The binder covers a patch of helix and adjoining loops on its target, an aconitase B HEAT-like domain-containing protein from Pseudomonas. It is a helical minibinder of 93 residues.

Target sequence: MLYAYQQYLMACEKAGMAPRFLNAEQTNGLIELLQNPPAFEEAVLVDLFANKVSSETKAMKLKKSYLQAIISGEIYCPIIGKQRASEMLEQSPDDAELM

Starting binder sequence: SLLNKREKRQAEELEEKMKGNPKVKNVYRAVKNYLLDPRPEKFERAKRLFKKLSPKETEELRRIMRSFVRENGGKAEKMQAKVSLVLARIMNQ

Co-folded model of the target and the binder:
């Protein structure tokens, strides 16, 4: 799943095209990978979650809910700490743009 | 170069975290050098050095990179993602 999306991103960059971002279903799958990251994919997963989740309401709601759970201590994420989660919530200018 | 000035500094910082294990450091450095000048022979060198790591050394490399990702927040995220992609390509070969 994630490998194919990364190939798509590389193709878009090579073509000078803006990529389509992860929808709600893909974001749910990404969250599962964040909980148990494959070897050496940790930084790619964090970058995707931070920067490539669609602005659609459902996908963004999943993203924010997961980040809030990290901050509250309800969920432990091995590769996103509480400080980074707070930064992602604060850096969500898509919230302002979406609203 | 696939790394900008800021990313080059961040890549050097991560390399310093590996100075206690020369084989791990050499693999990381080969990946960094590929990102600085992306020639096919540099990718093949990184691949050869990576494949010589023991499982313990591979896990040490992973541990250091994971720790750096978690500790640095978003500051080095782009640089680390670029390094991560090269290593993932190597592992898929």
């Amino acid at each position: 799943m994630l490998y194919a999306y990364q190939q798509y991103l590389m193709a878009c960059e090579k073509a000078g095209m803006a990529p389509r971002f992860l929808n709600a279903e893909q974001t749910n799958g990404l969250i599962e990978l964040l909980q148990n990251p494959p070897a050496f994919e940790e930084a790619v997963l964090v970058d995707l979650f931070a920067n490539k989740v669609s602005s659609e309401t459902k996908a963004m709601k999943l993203k924010k809910s997961y980040l809030q759970a990290i901050i509250s201590g309800e969920i432990y994420c091995p590769i996103i700490g509480k400080q980074r989660a707070s930064e992602m919530l604060e850096q969500s200018p898509d919230d302002a743009e979406l609203m | 170069s696939l790394l900008n000035k800021r990313e080059k500094r961040q890549a050097e910082e991560l390399e310093e975290k590996m100075k206690g294990n020369p084989k791990v450091k050499n693999v990381y450095r080969a990946v960094k050098n590929y990102l600085l000048d992306p020639r096919p022979e540099k990718f093949e060198r990184a691949k050869r050095l990576f494949k010589k790591l023991s499982p313990k050394e591979t896990e040490e490399l992973r541990r250091i990179m994971r720790s750096f990702v978690r500790e640095n927040g978003g500051k080095a995220e782009k640089m680390q993602a670029k390094v991560s992609l090269v290593l993932a390509r190597i592992m898929n070969q």

All structures and binding effects here are computed, so experiments might show otherwise. Each variant mutates the best design so far and is compared with it, and only improvements are carried forward.

Does Glu77Arg enhance binding? The binder's Glu77, in helix 5, touches target Val46 and the like-charged Asp47, and forms a salt bridge with target Arg84.

Result: No, it reduces predicted binding, and the binder cannot be placed reliably. Reversing the charge probably turns attraction to Arg84 into repulsion.

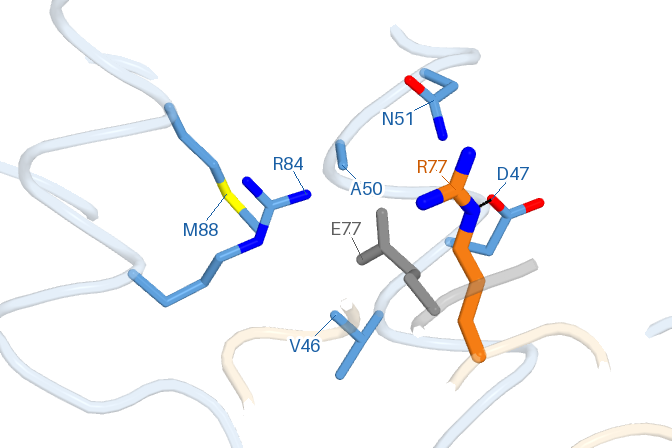
Glu77Arg, with the old side chain gray, the new one orange, and target residues including Val46, Asp47 and Arg84 blue. The close-ups each come from a single predicted structure, whose polar contacts are dashed; some don't hold up in repeat predictions, and the text doesn't count them.

Suppose Arg66Glu were introduced into helix 4, where the arginine touches target Ile79 and forms a salt bridge with target Glu42. What would happen?

Result: Predicted binding changes little. Glu66 still touches Ile79 but faces a like charge in Glu42, suggesting that this salt bridge contributes little.

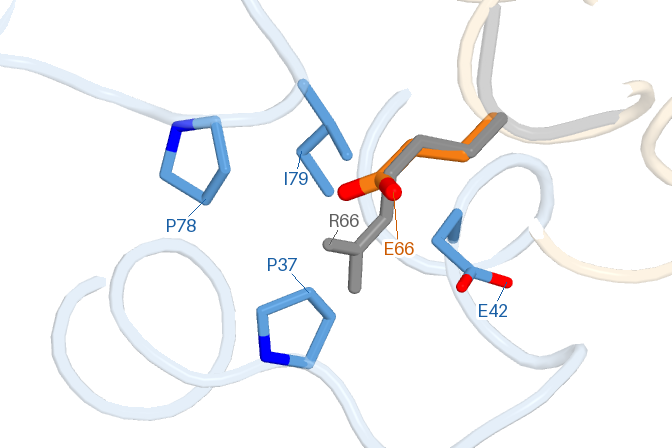
Arg66Glu beside target Pro37, Glu42, Pro78 and Ile79.

Is Leu61Met likely to hurt the interaction? This helix 4 leucine rests against target Phe40.

Result: No, the modelled interaction stays about the same. Methionine also meets Phe40, and one hydrophobic side chain apparently stands in for the other.

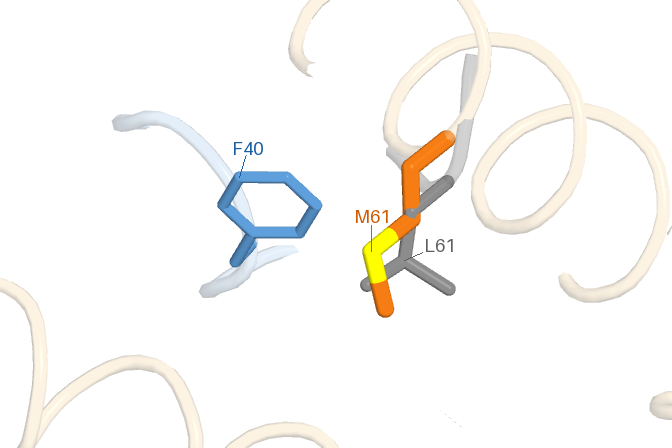
Leu61Met beside target Phe40.

Should I expect a boost from Glu77Ala, which trims the side chain touching target Val46, Asp47 and Arg84?

Result: No, expect a decline. The binder's placement becomes uncertain. Since a neutral replacement also hurts, the glutamate itself seems valuable, probably for its salt bridge.

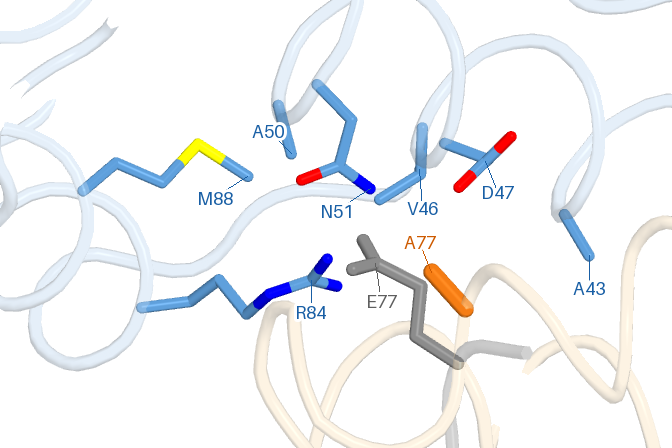
Glu77Ala near target Val46, Asp47 and Arg84.

Does combining Glu77Tyr with Ser84Arg enhance binding? In helix 5, the binder's Glu77 pairs with target Arg84, while the binder's Ser84 hydrogen-bonds to the backbone of target Phe40.

Result: No, predicted binding falls, and no dependable complex emerges. Losing the glutamate could be enough to explain this, so the effect of Ser84Arg is unknown.

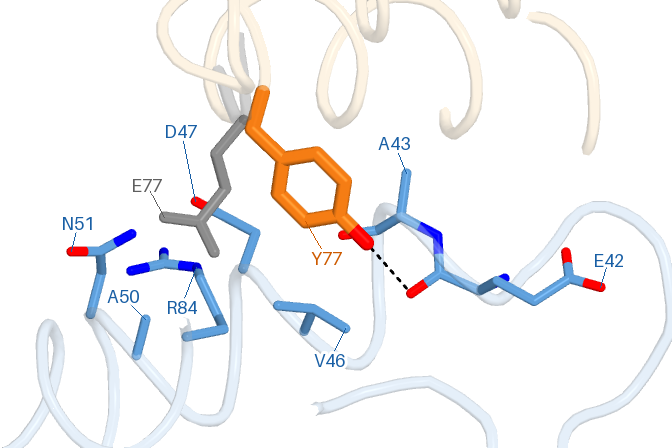
Glu77Tyr near target Val46, Asp47 and Arg84.

Suppose Ala81Val were introduced into helix 5, where the alanine touches target Asp47. What would happen to binding?

Result: It is predicted to improve, and this becomes the best design so far. Val81 reaches target Ala43 and Val44 as well as Asp47, probably filling space that alanine leaves open. Elsewhere, binder Arg70 gains contact with target Gly81, and binder Leu85 leaves target Gln6.

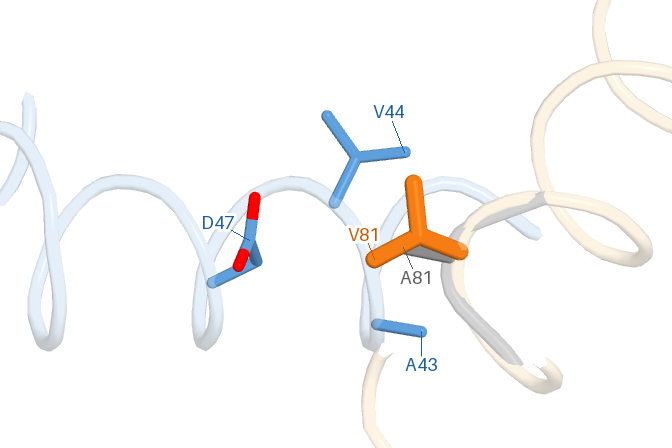
Ala81Val beside target Ala43, Val44 and Asp47.

Could you tell me whether Val81Arg with Met91Val is likely to hurt? Val81 lies against target Ala43, Val44 and Asp47, and Met91, further along helix 5, meets target Phe40.

Result: Yes, the pair hurts predicted binding. Arg81 forms a salt bridge with Asp47 but gives up Ala43, while Val91 still touches Phe40. The new charge pair may not make up for poorer packing, though either mutation could be responsible.

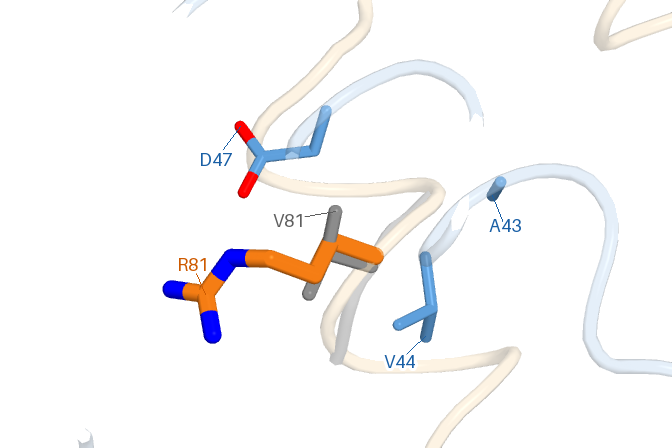
Val81Arg beside target Ala43, Val44 and Asp47.

Should I expect Val69Tyr to boost binding? This helix 4 valine sits against target Glu42 and Ala43.

Result: No, expect a steep decline. No trustworthy arrangement of the two proteins is found, perhaps because the ring is too bulky for this space.

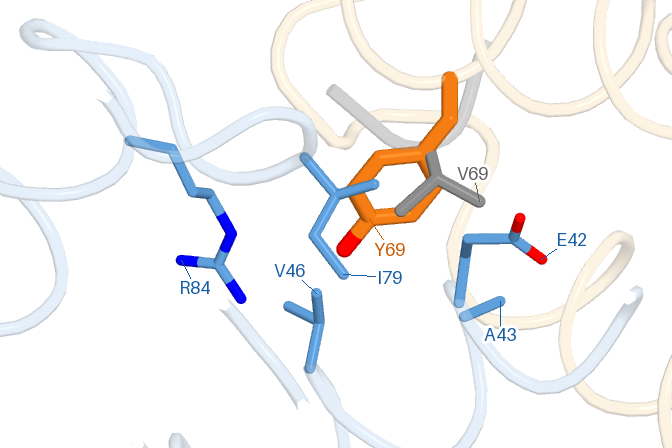
Val69Tyr near target Glu42, Ala43, Val46 and Ile79.

Does Thr58Phe, at a helix 4 position touching target Phe40, enhance binding?

Result: No, predicted binding is essentially unaltered. Phe58 touches target Ala39 as well as Phe40, and binder Arg66 reaches target Pro37, but binder Arg62 loses its salt bridge to target Glu42. The gains and the loss may cancel.

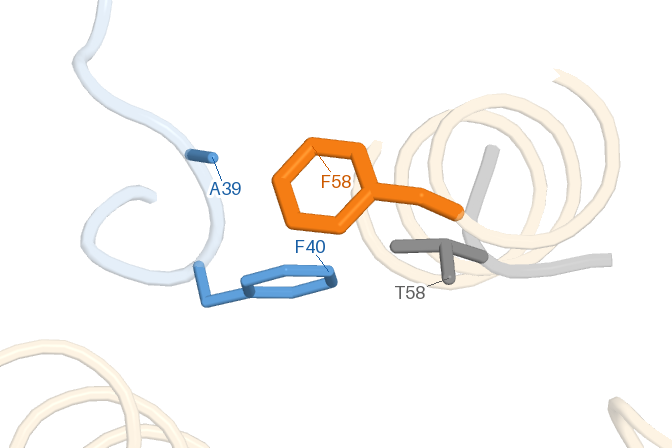
Thr58Phe beside target Ala39 and Phe40.

Suppose Leu61Asp replaced the leucine lying against target Phe40. What would happen to binding?

Result: It is predicted to weaken greatly. Asp61 still touches the ring, but binder Arg62 and Met65 no longer do. Burying a charge is probably costly in a spot that accepts leucine or methionine.

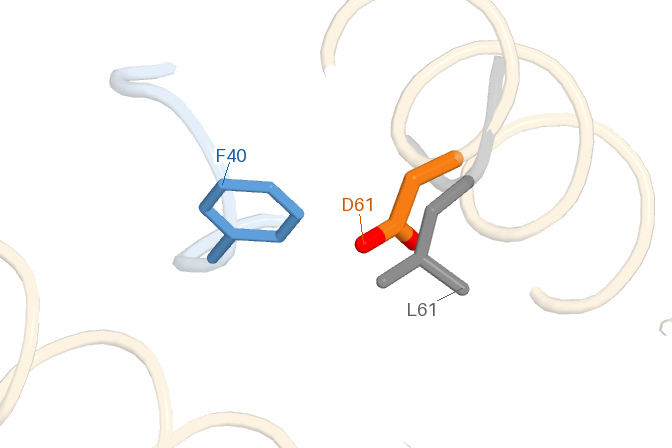
Leu61Asp beside target Phe40.

Are Phe50Ser and Leu61Ile together likely to hurt? Phe50, in helix 3, and Leu61 both contact target Phe40.

Result: Yes, the modelled interaction suffers. Ile61 keeps its contact, but Ser50 makes no lasting one, and binder Met65 and Ser84 lose theirs with Phe40. The pocket around the ring probably loosens, although neither mutation is tested alone.

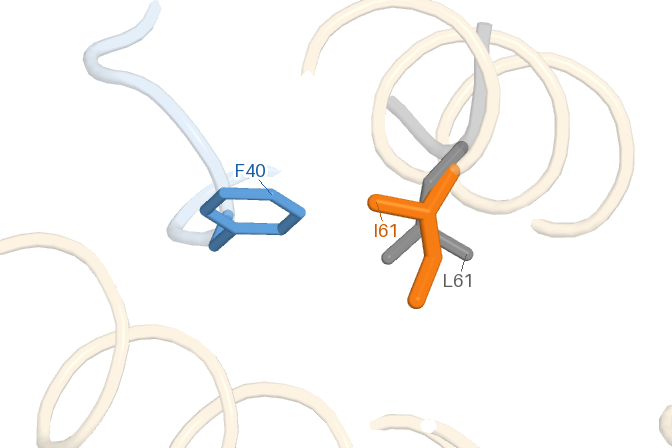
Leu61Ile beside target Phe40.

Should I expect a boost from Gln80Tyr? This helix 5 glutamine only grazes target Ala43.

Result: No, expect a large drop, with the binder's position left in doubt. The glutamine's faint contact does not explain so large an effect.

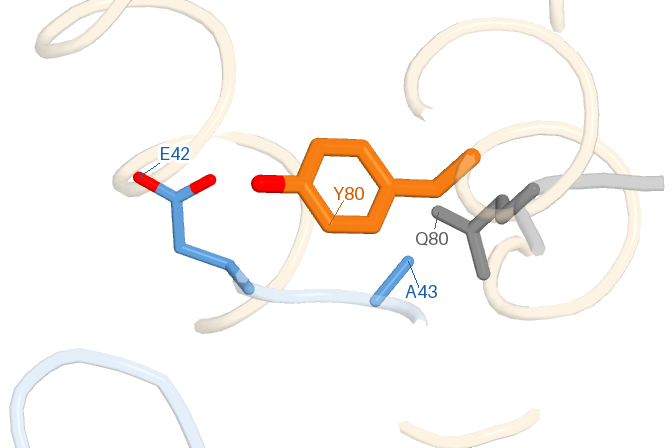
Gln80Tyr near target Glu42 and Ala43.

Does Val69Asn with Arg70Met enhance binding? Val69 touches target Glu42 and Ala43. Its neighbour Arg70 lies along target Tyr76, Pro78, Ile79 and Gly81, hydrogen-bonding to the backbone of Cys77 in the same loop.

Result: No, predicted binding falls sharply, and the complex cannot be modelled with confidence. Asparagine makes a packing position polar, and methionine cannot donate arginine's hydrogen bond. Either or both could be the cause.

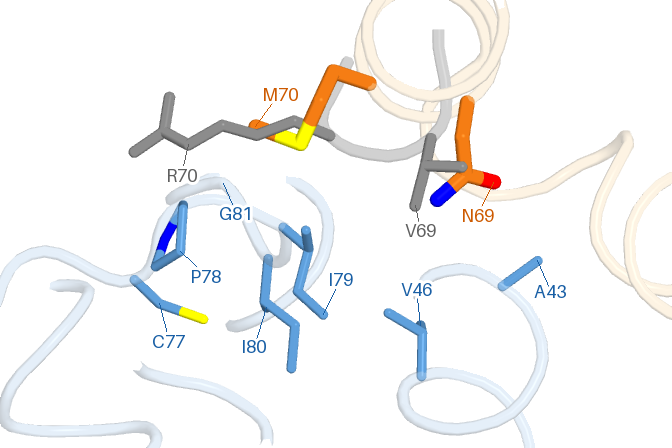
Val69Asn and Arg70Met near target Ala43, Cys77, Pro78 and Ile79.

Suppose Gln80Arg were introduced where the glutamine brushes target Ala43. What would happen?

Result: Predicted binding weakens greatly, again without a reliable placement. As tyrosine fares similarly, larger side chains may crowd this position, though the contacts do not establish that.

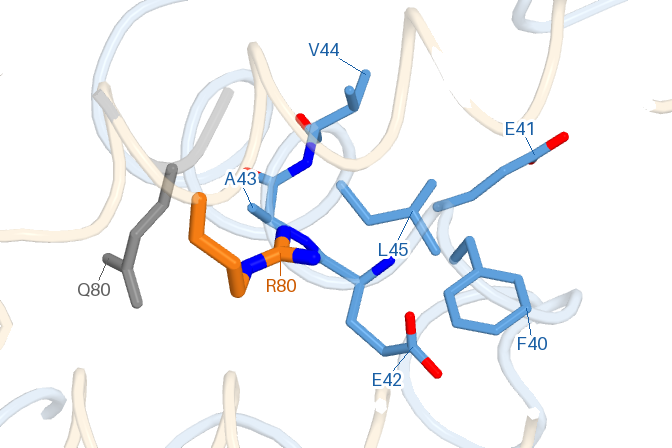
Gln80Arg, laid onto the earlier design's pose, beside target Phe40 through Leu45.

Is Asn4Ser likely to hurt? This asparagine sits in a binder loop and has no regular contact with the target.

Result: No, the computed interaction stays about the same. Serine makes no steady contact either, as fits a position away from the interface.

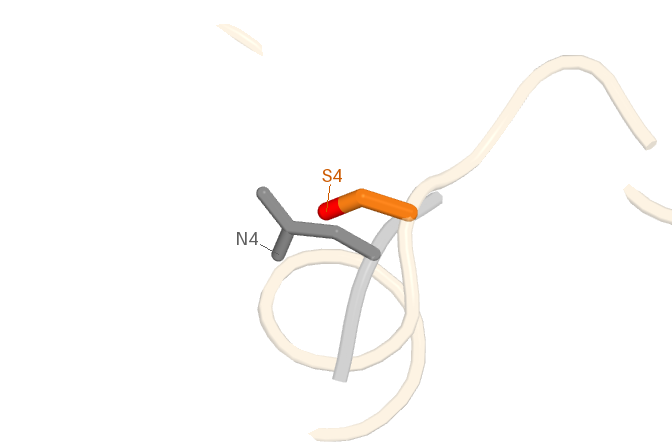
Asn4Ser, with no target residue close enough to be drawn.

Should I expect Arg66Val with Val69Leu to boost binding? In the best design so far, Arg66 touches target Glu42, Pro78 and Ile79, and Val69 touches target Glu42 and Ala43.

Result: Yes, a large boost is predicted, and both mutations are carried forward with Val81. Val66 rests on Glu42, and Leu69 on Glu42 and Ala43. Binder Lys78 gains a salt bridge to target Asp47, binder Glu77 shifts its packing from Asp47 to target Val46, and binder Leu85 leaves target Val44. Leucine may fill the space more snugly, but the two mutations' contributions cannot be separated.

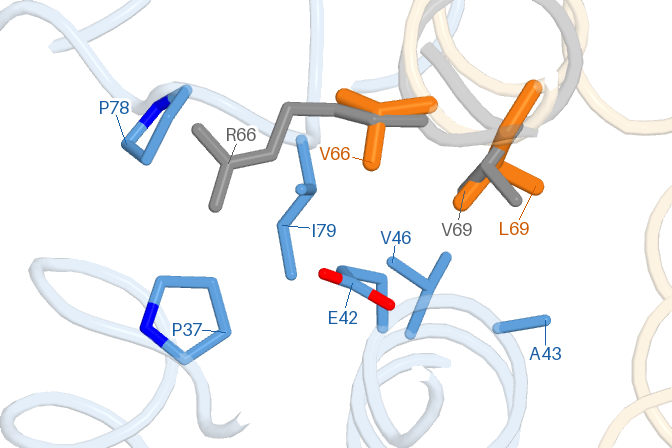
Arg66Val and Val69Leu near target Glu42, Ala43, Val46 and Ile79.

Does Leu69Arg enhance binding, replacing the leucine now against target Glu42 and Ala43?

Result: No, it greatly reduces predicted binding. Arg69 keeps Ala43 and hydrogen-bonds to the backbone of target Ile79, but leaves Glu42, while binder Arg70 loses its bond to target Cys77. A long, charged side chain seems to fit poorly and disturb its neighbour.

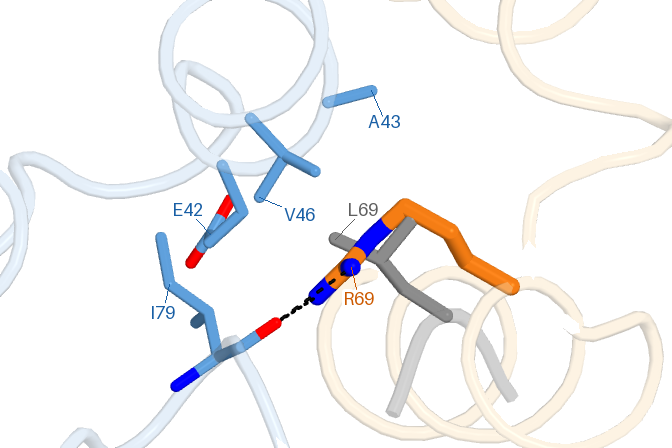
Leu69Arg near target Glu42, Ala43, Val46 and Ile79.

Suppose Ala88Ile were introduced into helix 5, where the alanine has no consistent contact with the target. What would happen to binding?

Result: It is predicted to improve, and the mutation is kept. Ile88 reaches target Glu41, and binder Leu85 regains target Val44. The larger side chain probably extends the packed surface.

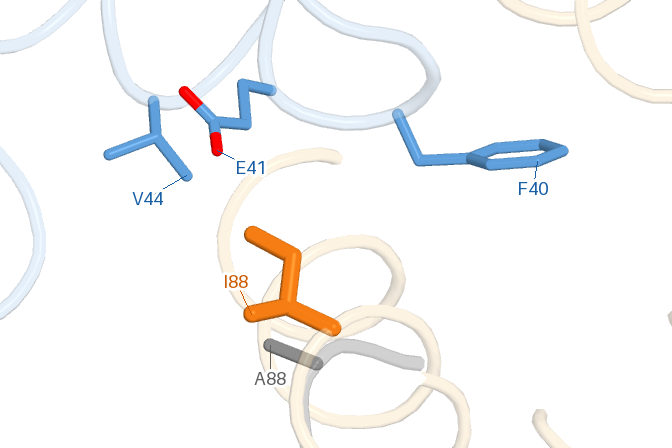
Ala88Ile near target Phe40, Glu41 and Val44.

The best design overall carries Arg66Val, Val69Leu, Ala81Val and Ala88Ile, and is predicted to bind far better than the start.

Final sequence: SLLNKREKRQAEELEEKMKGNPKVKNVYRAVKNYLLDPRPEKFERAKRLFKKLSPKETEELRRIMVSFLRENGGKAEKMQVKVSLVLIRIMNQ

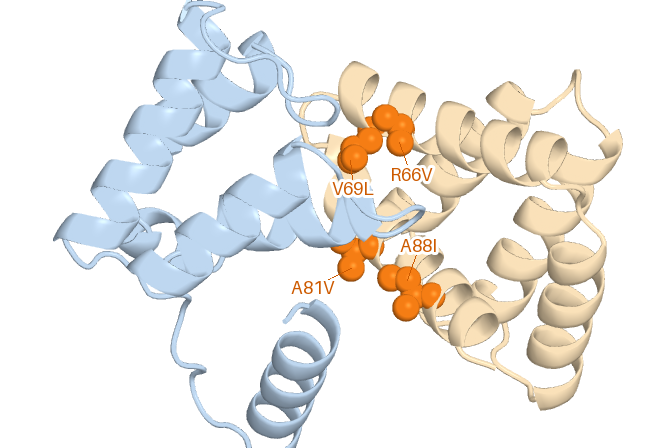
The final complex, with the target pale blue, the binder pale orange and side chains that differ from the start as orange spheres.

What does this target want from a binder? The predictions favor a largely hydrophobic pocket around target Phe40, lined by binder Phe50, Thr58, Leu61, Arg62, Met65, Leu87 and Met91, with methionine acceptable at 61. Along the target helix from Glu41 to Asp47, they favor moderately sized aliphatic side chains: binder Val81, Ile88, and Leu69 together with Val66. They also favor keeping binder Glu77 opposite target Arg84. The backbone hydrogen bonds from binder Arg70 and Ser84 persist in the best design, though neither is tested alone.

In the binder, the predictions argue against aspartate at 61, tyrosine or arginine at 69 or 80, and losing Glu77. Although this patch is acidic, every variant that adds an arginine fares worse, so close nonpolar packing appears more useful than extra positive charge.